Mutating an antibody Fv against Hfq

The target is the RNA-binding protein Hfq from Bacillota.

Target sequence: MKQSVNIQDQFLNQLRKDGTGVTVFLLNGFQLRGQIKGFDNFTVLFESEGKQQLVYKHAISTFSPQRNVQIDLEGQQ

Starting Fv, numbered sequentially along each chain: VH: QVQLQQPGAELVKPGASVKLSCKASGYTFTSGWMHWVKQRPGRGLEWIGRIYPEDGEVKYNEKFKSKATLTVDKPSSTAYMQLSSLTSEDSAVYYCARGDEWDASNLQYWGQGTTVTVSS VL: QAVVTQESALTTSPGETVTLTCRSSTGAVTDNHAVNWVQEKPDHLFTGLIGGTSERFPGVPARFSGSLIGNKAALTITGAQTEDEAIYFCALYYNGAFVFGGGTKLTVL

This is the structural model for those sequences.
């Protein structure tokens, strides 16, 4: 039985595990720079300059990581 | 100005433990990763691990997972590394290092290093 | 675990351009390795020069530049100065961890 791939979960979890800095572009035009410390289906726990922010995923336009994220898409069929 | 202050030397006996300190100043201690690095003559540099001071999250080089424990004290802006069950292989200079950015991949600022000597 | 290899020693002269290289045993070095270049001067004085493969840290002289050449990372010193005599380490950041090269002793005569 083949594993399904969740691109969002792999992307966010890899950024968190590697400590990769991320710029989050919000739909309202604001930007946040910092660390992804956790996430669930609806939110991302984000840390910037010693402060935590719970960011709702529906308010996010893009994640712009400092480096490319290696994602395993081979299980996708 | 970012500064990482480390004690110059520690003389310890085999089998004991030592707790090395790295006092940070000139930046927001809780934002950004602190790294620890080991240097022995002829062995180059080895990355030991990193800690995120705000929440204490750590990542270790597997080689050091049973040897080193990384912690922080946020009120004093001080990172610590405890080395346990010391042997002559642990005699080295140990550095703390970090960037002034929030990304874990920068080794911009370095402490002066603590020379640990393990002798009977 | 990757083995990161650097020239053990290089000699240059003041005013010359010298290039140090950094190779990985596991394949090509890329921007995703976020290569750091670090300078060690006598009595354990370490200073970061380059992060993210090519980004000079603030305050680092412009004569230092980082790049990728073929499958390797490179540190180029354009117009070397006598104070550039030091040991230079590269560090690759991969899977959330650093691996250091063995260091290059640069002599400036």
């Amino acid at each position: 039985m083949k594993q399904s791939v969740n691109i969002q979960d792999q992307f966010l979890n890899q950024l968190r595990k590697d400590g990769t800095g991320v710029t989050v572009f919000l739909l309202n035009g604001f930007q946040l720079r910092g660390q992804i410390k956790g996430f669930d289906n609806f939110t991302v726990l984000f840390e910037s300059e010693g402060k935590q922010q719970l960011v709702y995923k529906h308010a996010i336009s893009t994640f712009s990581p400092q480096r490319n994220v290696q994602i395993d898409l081979e299980g996708q069929q | 100005q970012v500064q990482l202050q480390q004690p110059g030397a520690e003389l310890v006996k085999p089998g004991a433990s030592v707790k090395l300190s790295c006092k940070a100043s000139g930046y927001t201690f809780t934002s950004g990763w602190m790294h620890w690095v080991k240097q022995r003559p002829g062995r180059g540099l080895e990355w030991i691990g990193r800690i995120y001071p705000e929440d204490g999250e750590v990542k270790y080089n597997e080689k050091f997972k049973s040897k080193a424990t990384l912690t922080v004290d946020k009120p004093s802006s001080t990172a610590y590394m405890q080395l346990s069950s010391l042997t002559s292989e642990d005699s080295a200079v140990y550095y703390c290092a970090r960037g002034d950015e929030w990304d874990a991949s920068n080794l911009q600022y370095w402490g002066q290093g603590t020379t640990v000597t393990v002798s009977s | 675990q990757a083995v990161v290899t650097q020239e053990s020693a290089l000699t240059t002269s003041p005013g010359e351009t010298v290039t140090l290289t950094c190779r990985s045993s596991t394949g090509a070095v890329t921007d995703n390795h976020a290569v750091n270049w670090v300078q060690e001067k006598p009595d354990h004085l370490f200073t970061g020069l380059i992060g993210g493969t090519s980004e000079r840290f603030p305050g680092v002289p412009a004569r230092f530049s980082g790049s990728l050449i073929g499958n390797k990372a490179a540190l180029t010193i354009t117009g070397a100065q006598t104070e550039d005599e030091a040991i230079y380490f590269c560090a690759l950041y991969y899977n959330g961890a650093f691996v250091f090269g063995g260091g290059t002793k640069l002599t400036v005569l």

All structures and binding effects here come from computation, not experiment.

1. Is binding to Hfq lower or higher after heavy W33Q, D55H and W102V? Lower, by prediction, so the starting design remains the reference, the best so far. In it, heavy Trp33 hydrogen-bonds to target Gln35, heavy Asp55 pairs with target Lys37, and heavy Trp102 lies against target Gly21, Val22, Arg33, Gly34 and Gln66. The mutant cannot be placed reliably. Losing aromatic surface and a salt bridge is a plausible cause, but no mutation can be singled out.

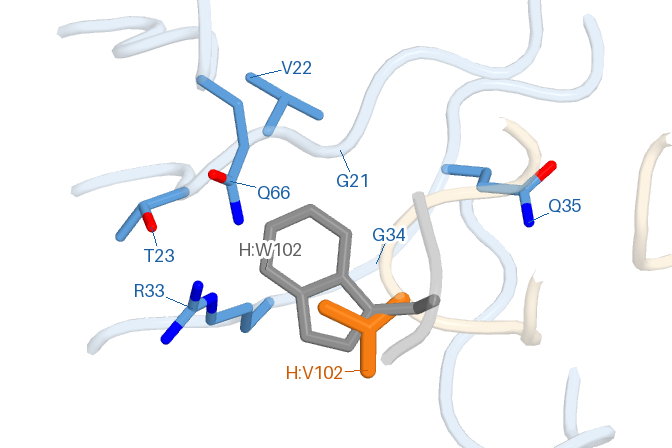
Heavy W102V near target Gly21, Arg33 and Gln35, with the old side chain gray, the new one orange and target residues blue. Dashes in these pictures mark polar contacts in a single prediction; a bond that most other predictions lack is treated as absent in the text.

2. Would light N32S hurt how this antibody sticks to Hfq? Yes, it is predicted to hurt, and the reference stands. Asparagine and serine both only graze target Arg67, Asn68 and Gln70, so local contacts explain little. Elsewhere, heavy Glu54 comes close to target Glu47, which may add repulsion.

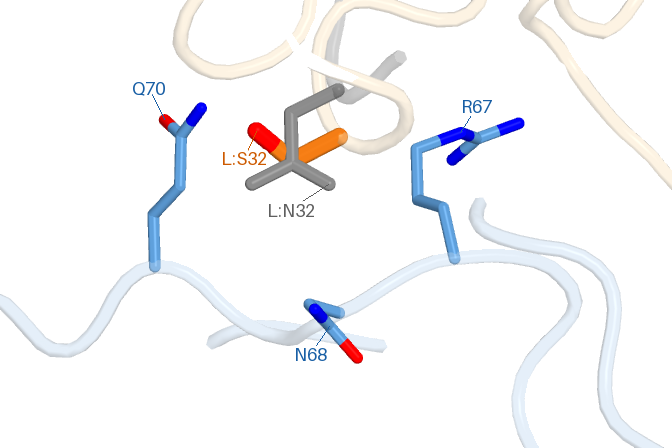
Light N32S beside target Arg67, Asn68 and Gln70.

3. Do heavy S105W, light D31T and light G96R give better affinity than the reference has? No, poorer predicted affinity, and they are dropped. Heavy Trp105 rests against target Asp18 and Arg67, replacing serine's hydrogen bond to that arginine. Light Arg96 meets target Gln70 and lacks glycine's backbone bond to target Asp18, while light residue 31 stays peripheral. The antibody docks differently, suggesting that the added bulk does not fit the original arrangement.

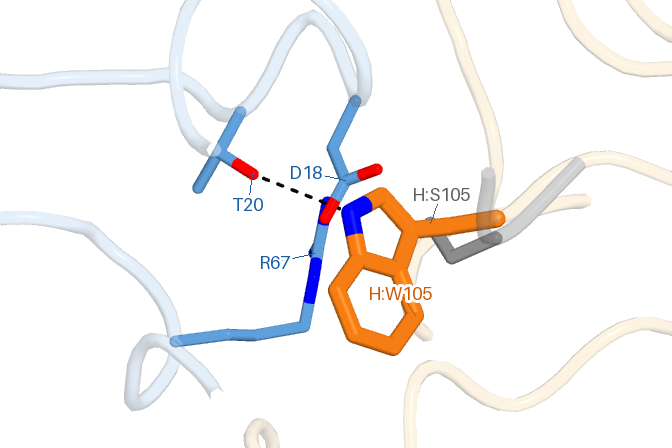
Heavy S105W with target Asp18, Thr20 and Arg67, the old binder laid onto the new pose.

4. Is binding lower or higher after heavy E54S? Higher, as modelled, and this mutant becomes the reference. Heavy Glu54 presses against target Glu47, one acid against another, whereas serine hydrogen-bonds to it. Exchanging likely repulsion for a bond apparently outweighs the lost packing of heavy Trp102 with target Gly21 and of light Ala34 with target Arg67.

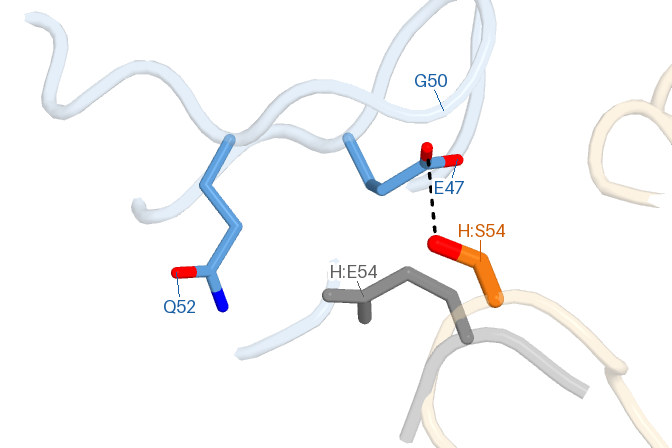
Heavy E54S beside target Glu47, Gly50 and Gln52.

5. Would heavy Y52H and W102F hurt binding? No, they are predicted to help, and both enter the reference. Heavy His52 keeps tyrosine's hydrogen bond to target Glu47 but gives up contact with target Gln35 and Lys37; heavy Ser54 loses its own bond to that glutamate. Heavy Phe102 retains the contact with target Arg33 and the backbone bond to target Gln35, and also nestles against target Gly21, Val22, Gly34 and Gln66. The smaller ring may settle more easily, although either mutation could account for the gain.

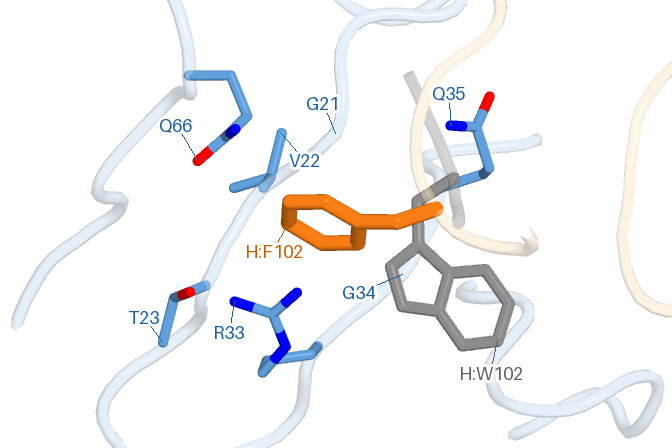
Heavy W102F among target Gly21, Val22, Arg33, Gly34, Gln35 and Gln66.

6. Does heavy R50S give better affinity than the reference has? No, far poorer computed affinity, so arginine stays. Heavy Arg50 hydrogen-bonds to the backbone of target Lys17, which serine seems too short to reach. Heavy Lys59 takes up that bond, yet heavy Trp33 loses its packing against target Gly19 and Gln35. The arginine may therefore also help seat the tryptophan.

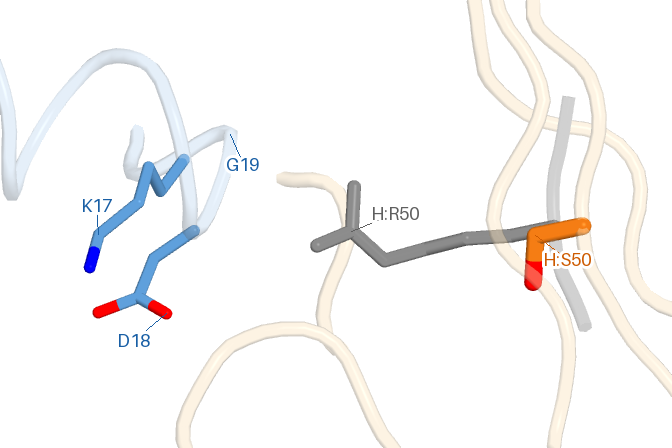
Heavy R50S near target Lys17, Asp18 and Gly19.

7. Is binding lower or higher after heavy H52R? Lower, by prediction, and histidine stays. Arginine might seem a natural partner for target Glu47, but it abandons histidine's bond there, instead bonding to target Gln35 and lying against target Lys37. Heavy Glu57 loses its salt bridge to that lysine, perhaps disturbed by the long, positive newcomer.

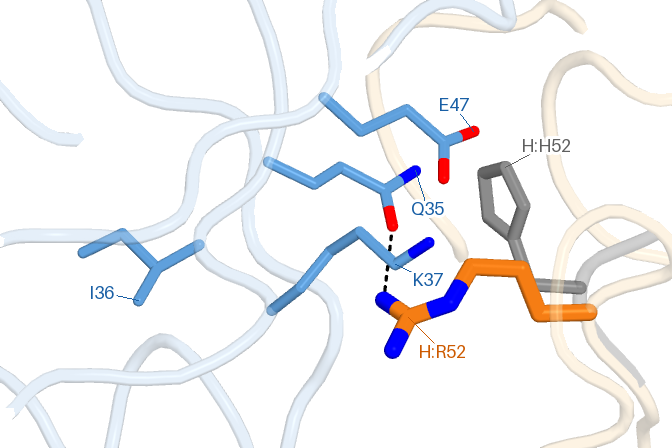
Heavy H52R with target Gln35, Lys37 and Glu47.

8. Would heavy S105A, heavy N106Y and light F57Y hurt the hold on Hfq? No, they are expected to help, and all join the reference. Heavy Ala105 gives up serine's hydrogen bond to target Arg67, heavy Tyr106 newly brushes target Gln66, and light residue 57 has no lasting contact in either form. Light Asn32 gains packing against target Asn68. These contacts do not clearly explain the gain; an effect on loop shape is possible.

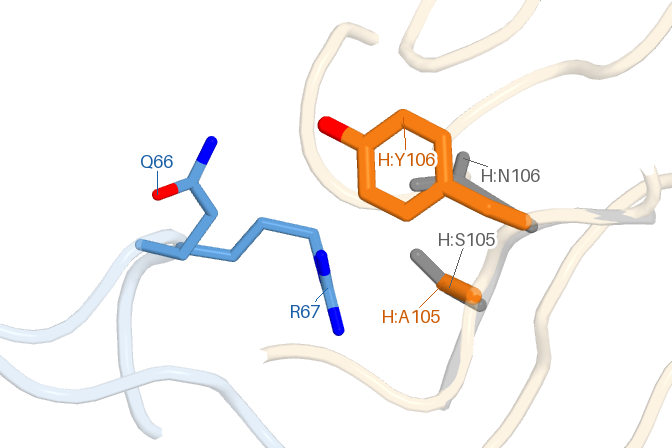
Heavy S105A and N106Y near target Gln66 and Arg67.

9. Do heavy K59L and light Y93L improve on the reference's affinity? No, predicted affinity is far poorer, and neither is kept. Light Tyr93 hydrogen-bonds to the backbone of target Asp18; leucine has no hydroxyl and merely skims target Arg67. Heavy residue 59 goes from no stable contact to grazing target Lys17. The lost tyrosine bond is the likelier cause, though it is not tested alone.

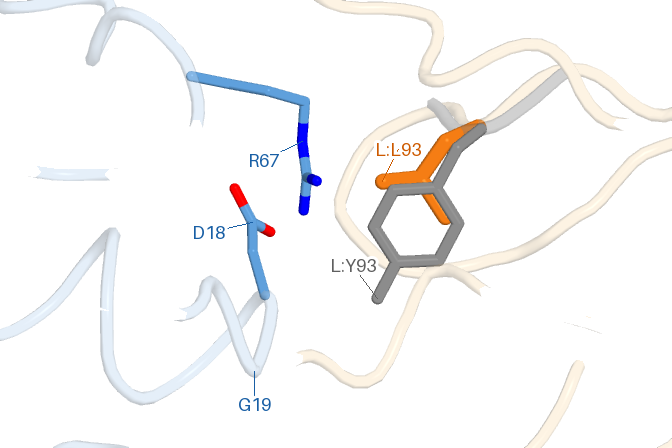
Light Y93L with target Asp18, Gly19 and Arg67.

10. Is binding lower or higher after heavy D103Q? Far lower, as computed, so the reference holds. Heavy Asp103 fits against target Thr20, Gly21 and Gln66, bonds to the glycine's backbone and forms a salt bridge with target Arg67. With the longer, neutral glutamine, no dependable binding arrangement emerges, suggesting that this compact acid is an anchor.

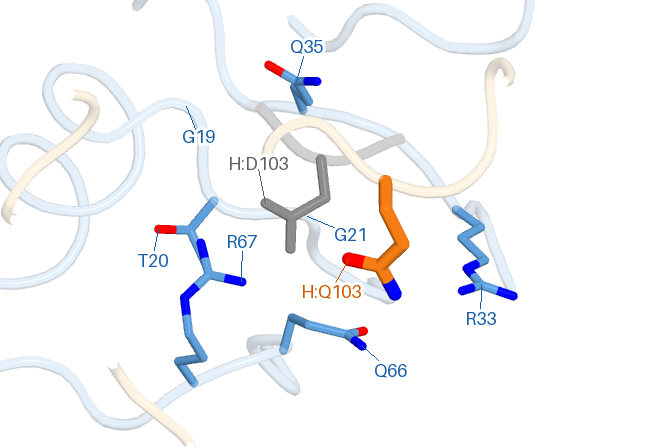
Heavy D103Q laid onto the earlier design's pose, near target Thr20, Gly21, Gln66 and Arg67.

11. Would heavy L107I and light H33N hurt binding? No, the prediction is no real effect, and the reference is unchanged. Neither position engages Hfq consistently before or after, which probably explains the tolerance. Heavy Phe102 gains contact with target Gly21 and Gln66, while light Asn32 loses its packing with target Asn68.

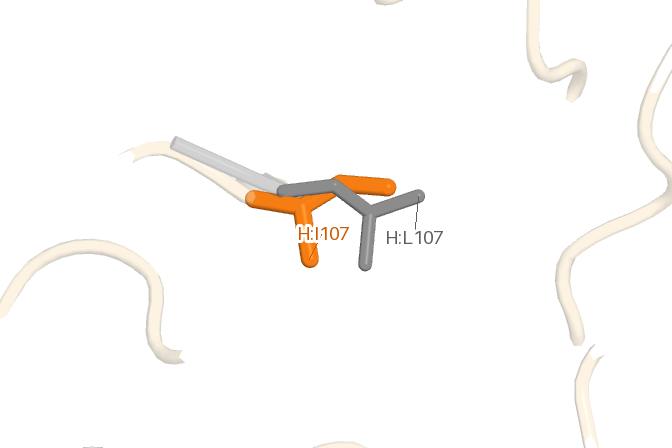
Heavy L107I, with no target residue close enough to draw.

12. Do heavy W33F and F102L give better affinity than the reference has? No, far poorer modelled affinity, and both are discarded. Heavy Phe33 still covers target Gly19 and Gln35 but lacks the ring NH with which tryptophan bonds to that glutamine. Heavy Leu102 keeps the backbone bond to target Gln35 and packs nearby, but loses the one to target Gly21. Either loss could matter, and new bonds from heavy His52 and Glu101 to target Gln35 apparently do not compensate.

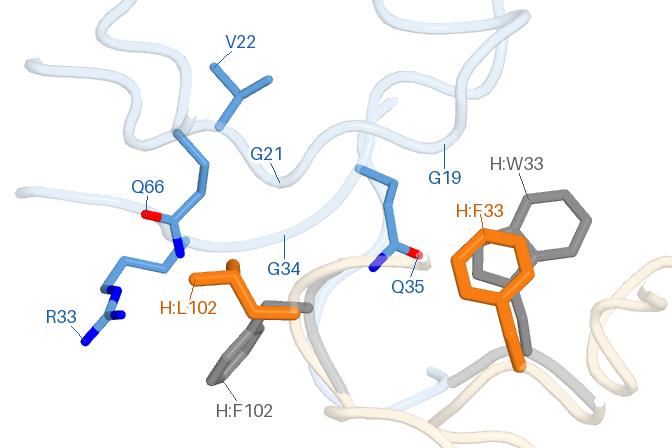
Heavy F102L and W33F with target Gly19, Gly21, Arg33 and Gln35.

13. Is binding lower or higher after heavy E101P and light N32S? Neither; it is predicted to be essentially the same, and the reference stays. Proline removes heavy Glu101's charge from beside target Glu49 and only brushes target Gln35. Light Ser32 loses asparagine's packing and hydrogen bond with target Asn68. Since light N32S alone is unfavorable in an earlier background, a gain and a loss may be cancelling.

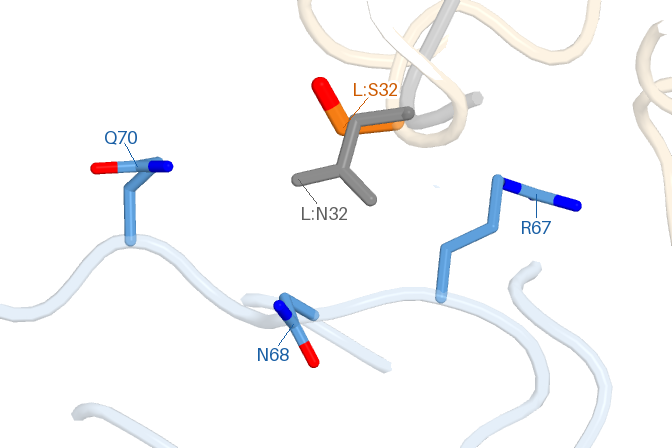
Light N32S near target Arg67, Asn68 and Gln70.

14. Would heavy K59E and A104H hurt how the antibody sticks? Yes, they are predicted to hurt badly, and neither is kept. Heavy Ala104 sits against target Gly19, bonded backbone to backbone, whereas heavy Lys59 has no regular partner on Hfq. The mutant's placement is uncertain. Histidine may be too large for so close an approach, though the charge reversal could also contribute.

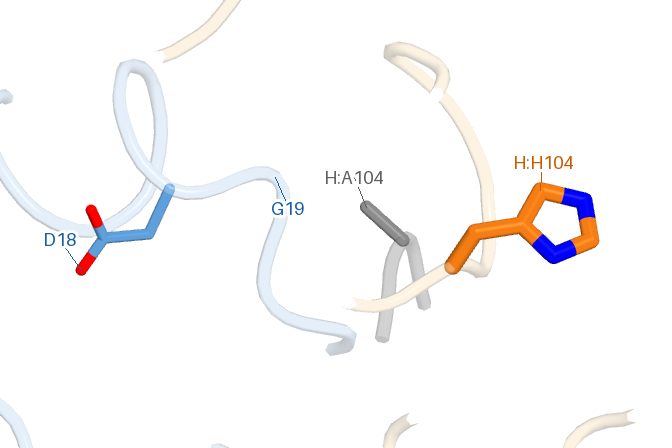
Heavy A104H beside target Asp18 and Gly19.

15. Do heavy R50S, heavy D103E and light N95T improve on the reference's affinity? No, expected affinity is far poorer, and all are dropped. Heavy Ser50 again misses target Lys17, and heavy Trp33 again loses its packing. Heavy Glu103 preserves aspartate's bond to target Gly21 and salt bridge with target Arg67, but not its snug fit. Light residue 95 remains marginal. Heavy R50S could suffice to explain the drop, leaving glutamate's effect unresolved.

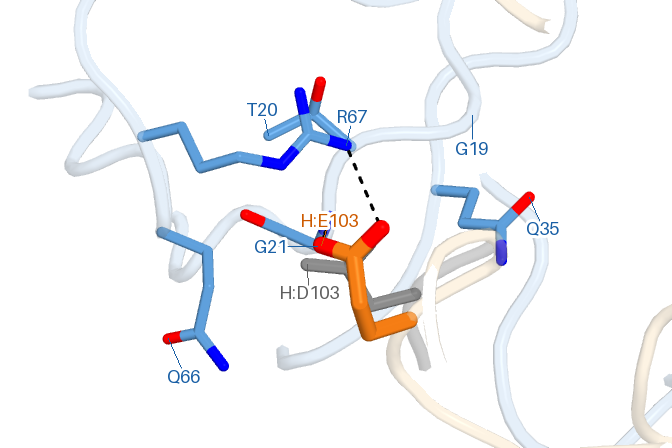
Heavy D103E among target Thr20, Gly21, Gln66 and Arg67.

16. Is binding lower or higher after heavy T30N, heavy R50Y and light G96P? Far lower, by prediction, and the reference stands. Heavy Asn30 loses threonine's contact with target Gly50. Heavy Tyr50 only grazes target Asp18 instead of bonding to target Lys17. Light Pro96 loses glycine's backbone bond to target Asp18, plausibly because proline has no backbone NH. Heavy Trp33 also loses its bond to target Gln35, so the damage may be shared.

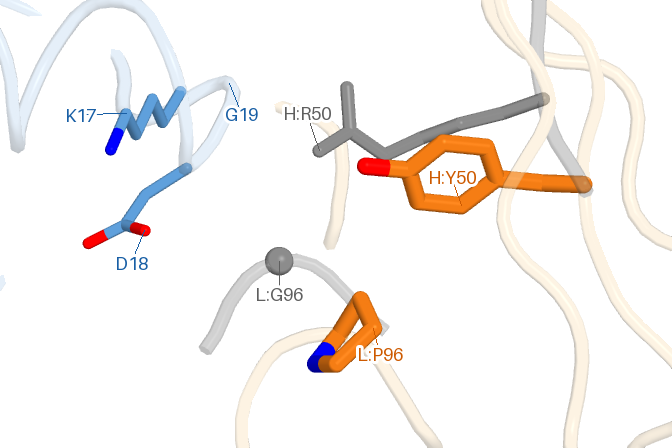
Heavy R50Y and light G96P near target Lys17, Asp18 and Gly19.

The best design overall carries heavy Y52H, E54S, W102F, S105A and N106Y with light F57Y. It is predicted to bind far better than the start, through a confidently modelled interface.

Final sequence: VH: QVQLQQPGAELVKPGASVKLSCKASGYTFTSGWMHWVKQRPGRGLEWIGRIHPSDGEVKYNEKFKSKATLTVDKPSSTAYMQLSSLTSEDSAVYYCARGDEFDAAYLQYWGQGTTVTVSS VL: QAVVTQESALTTSPGETVTLTCRSSTGAVTDNHAVNWVQEKPDHLFTGLIGGTSERYPGVPARFSGSLIGNKAALTITGAQTEDEAIYFCALYYNGAFVFGGGTKLTVL

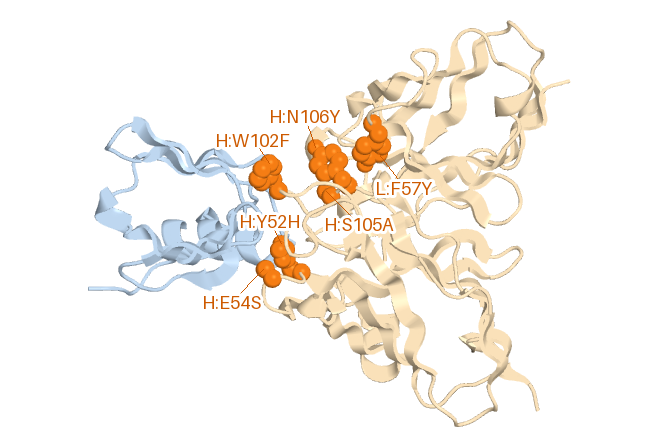
The whole final complex, with Hfq pale blue, the antibody pale orange and side chains that differ from the start as orange spheres.

What does Hfq want from a binder? The predictions favor a heavy CDR3 that lies close along target Gly19 to Gly21, with small Ala104, aromatic Phe102 and an acidic Asp103 that also pairs with target Arg67. Around it, they favor hydrogen-bond donors: heavy Trp33 for target Gln35, long heavy Arg50 for the backbone of target Lys17, and light Tyr93 and the backbone of light Gly96 for target Asp18. Heavy Asp55 and Glu57 complement the basic patch of target Arg16 and Lys37, while compact, polar heavy His52 and Ser54 suit the area around target Glu47.

The predictions disfavor an acid at heavy 54, arginine at heavy 52, shortening heavy Arg50 and replacing heavy Asp103 with a neutral amide, each shown by a single mutation. Less certainly, because the evidence comes from combined mutations, they also disfavor bulk at heavy 104, heavy 105 or light 96, and purely hydrophobic replacements for heavy Trp33 or light Tyr93.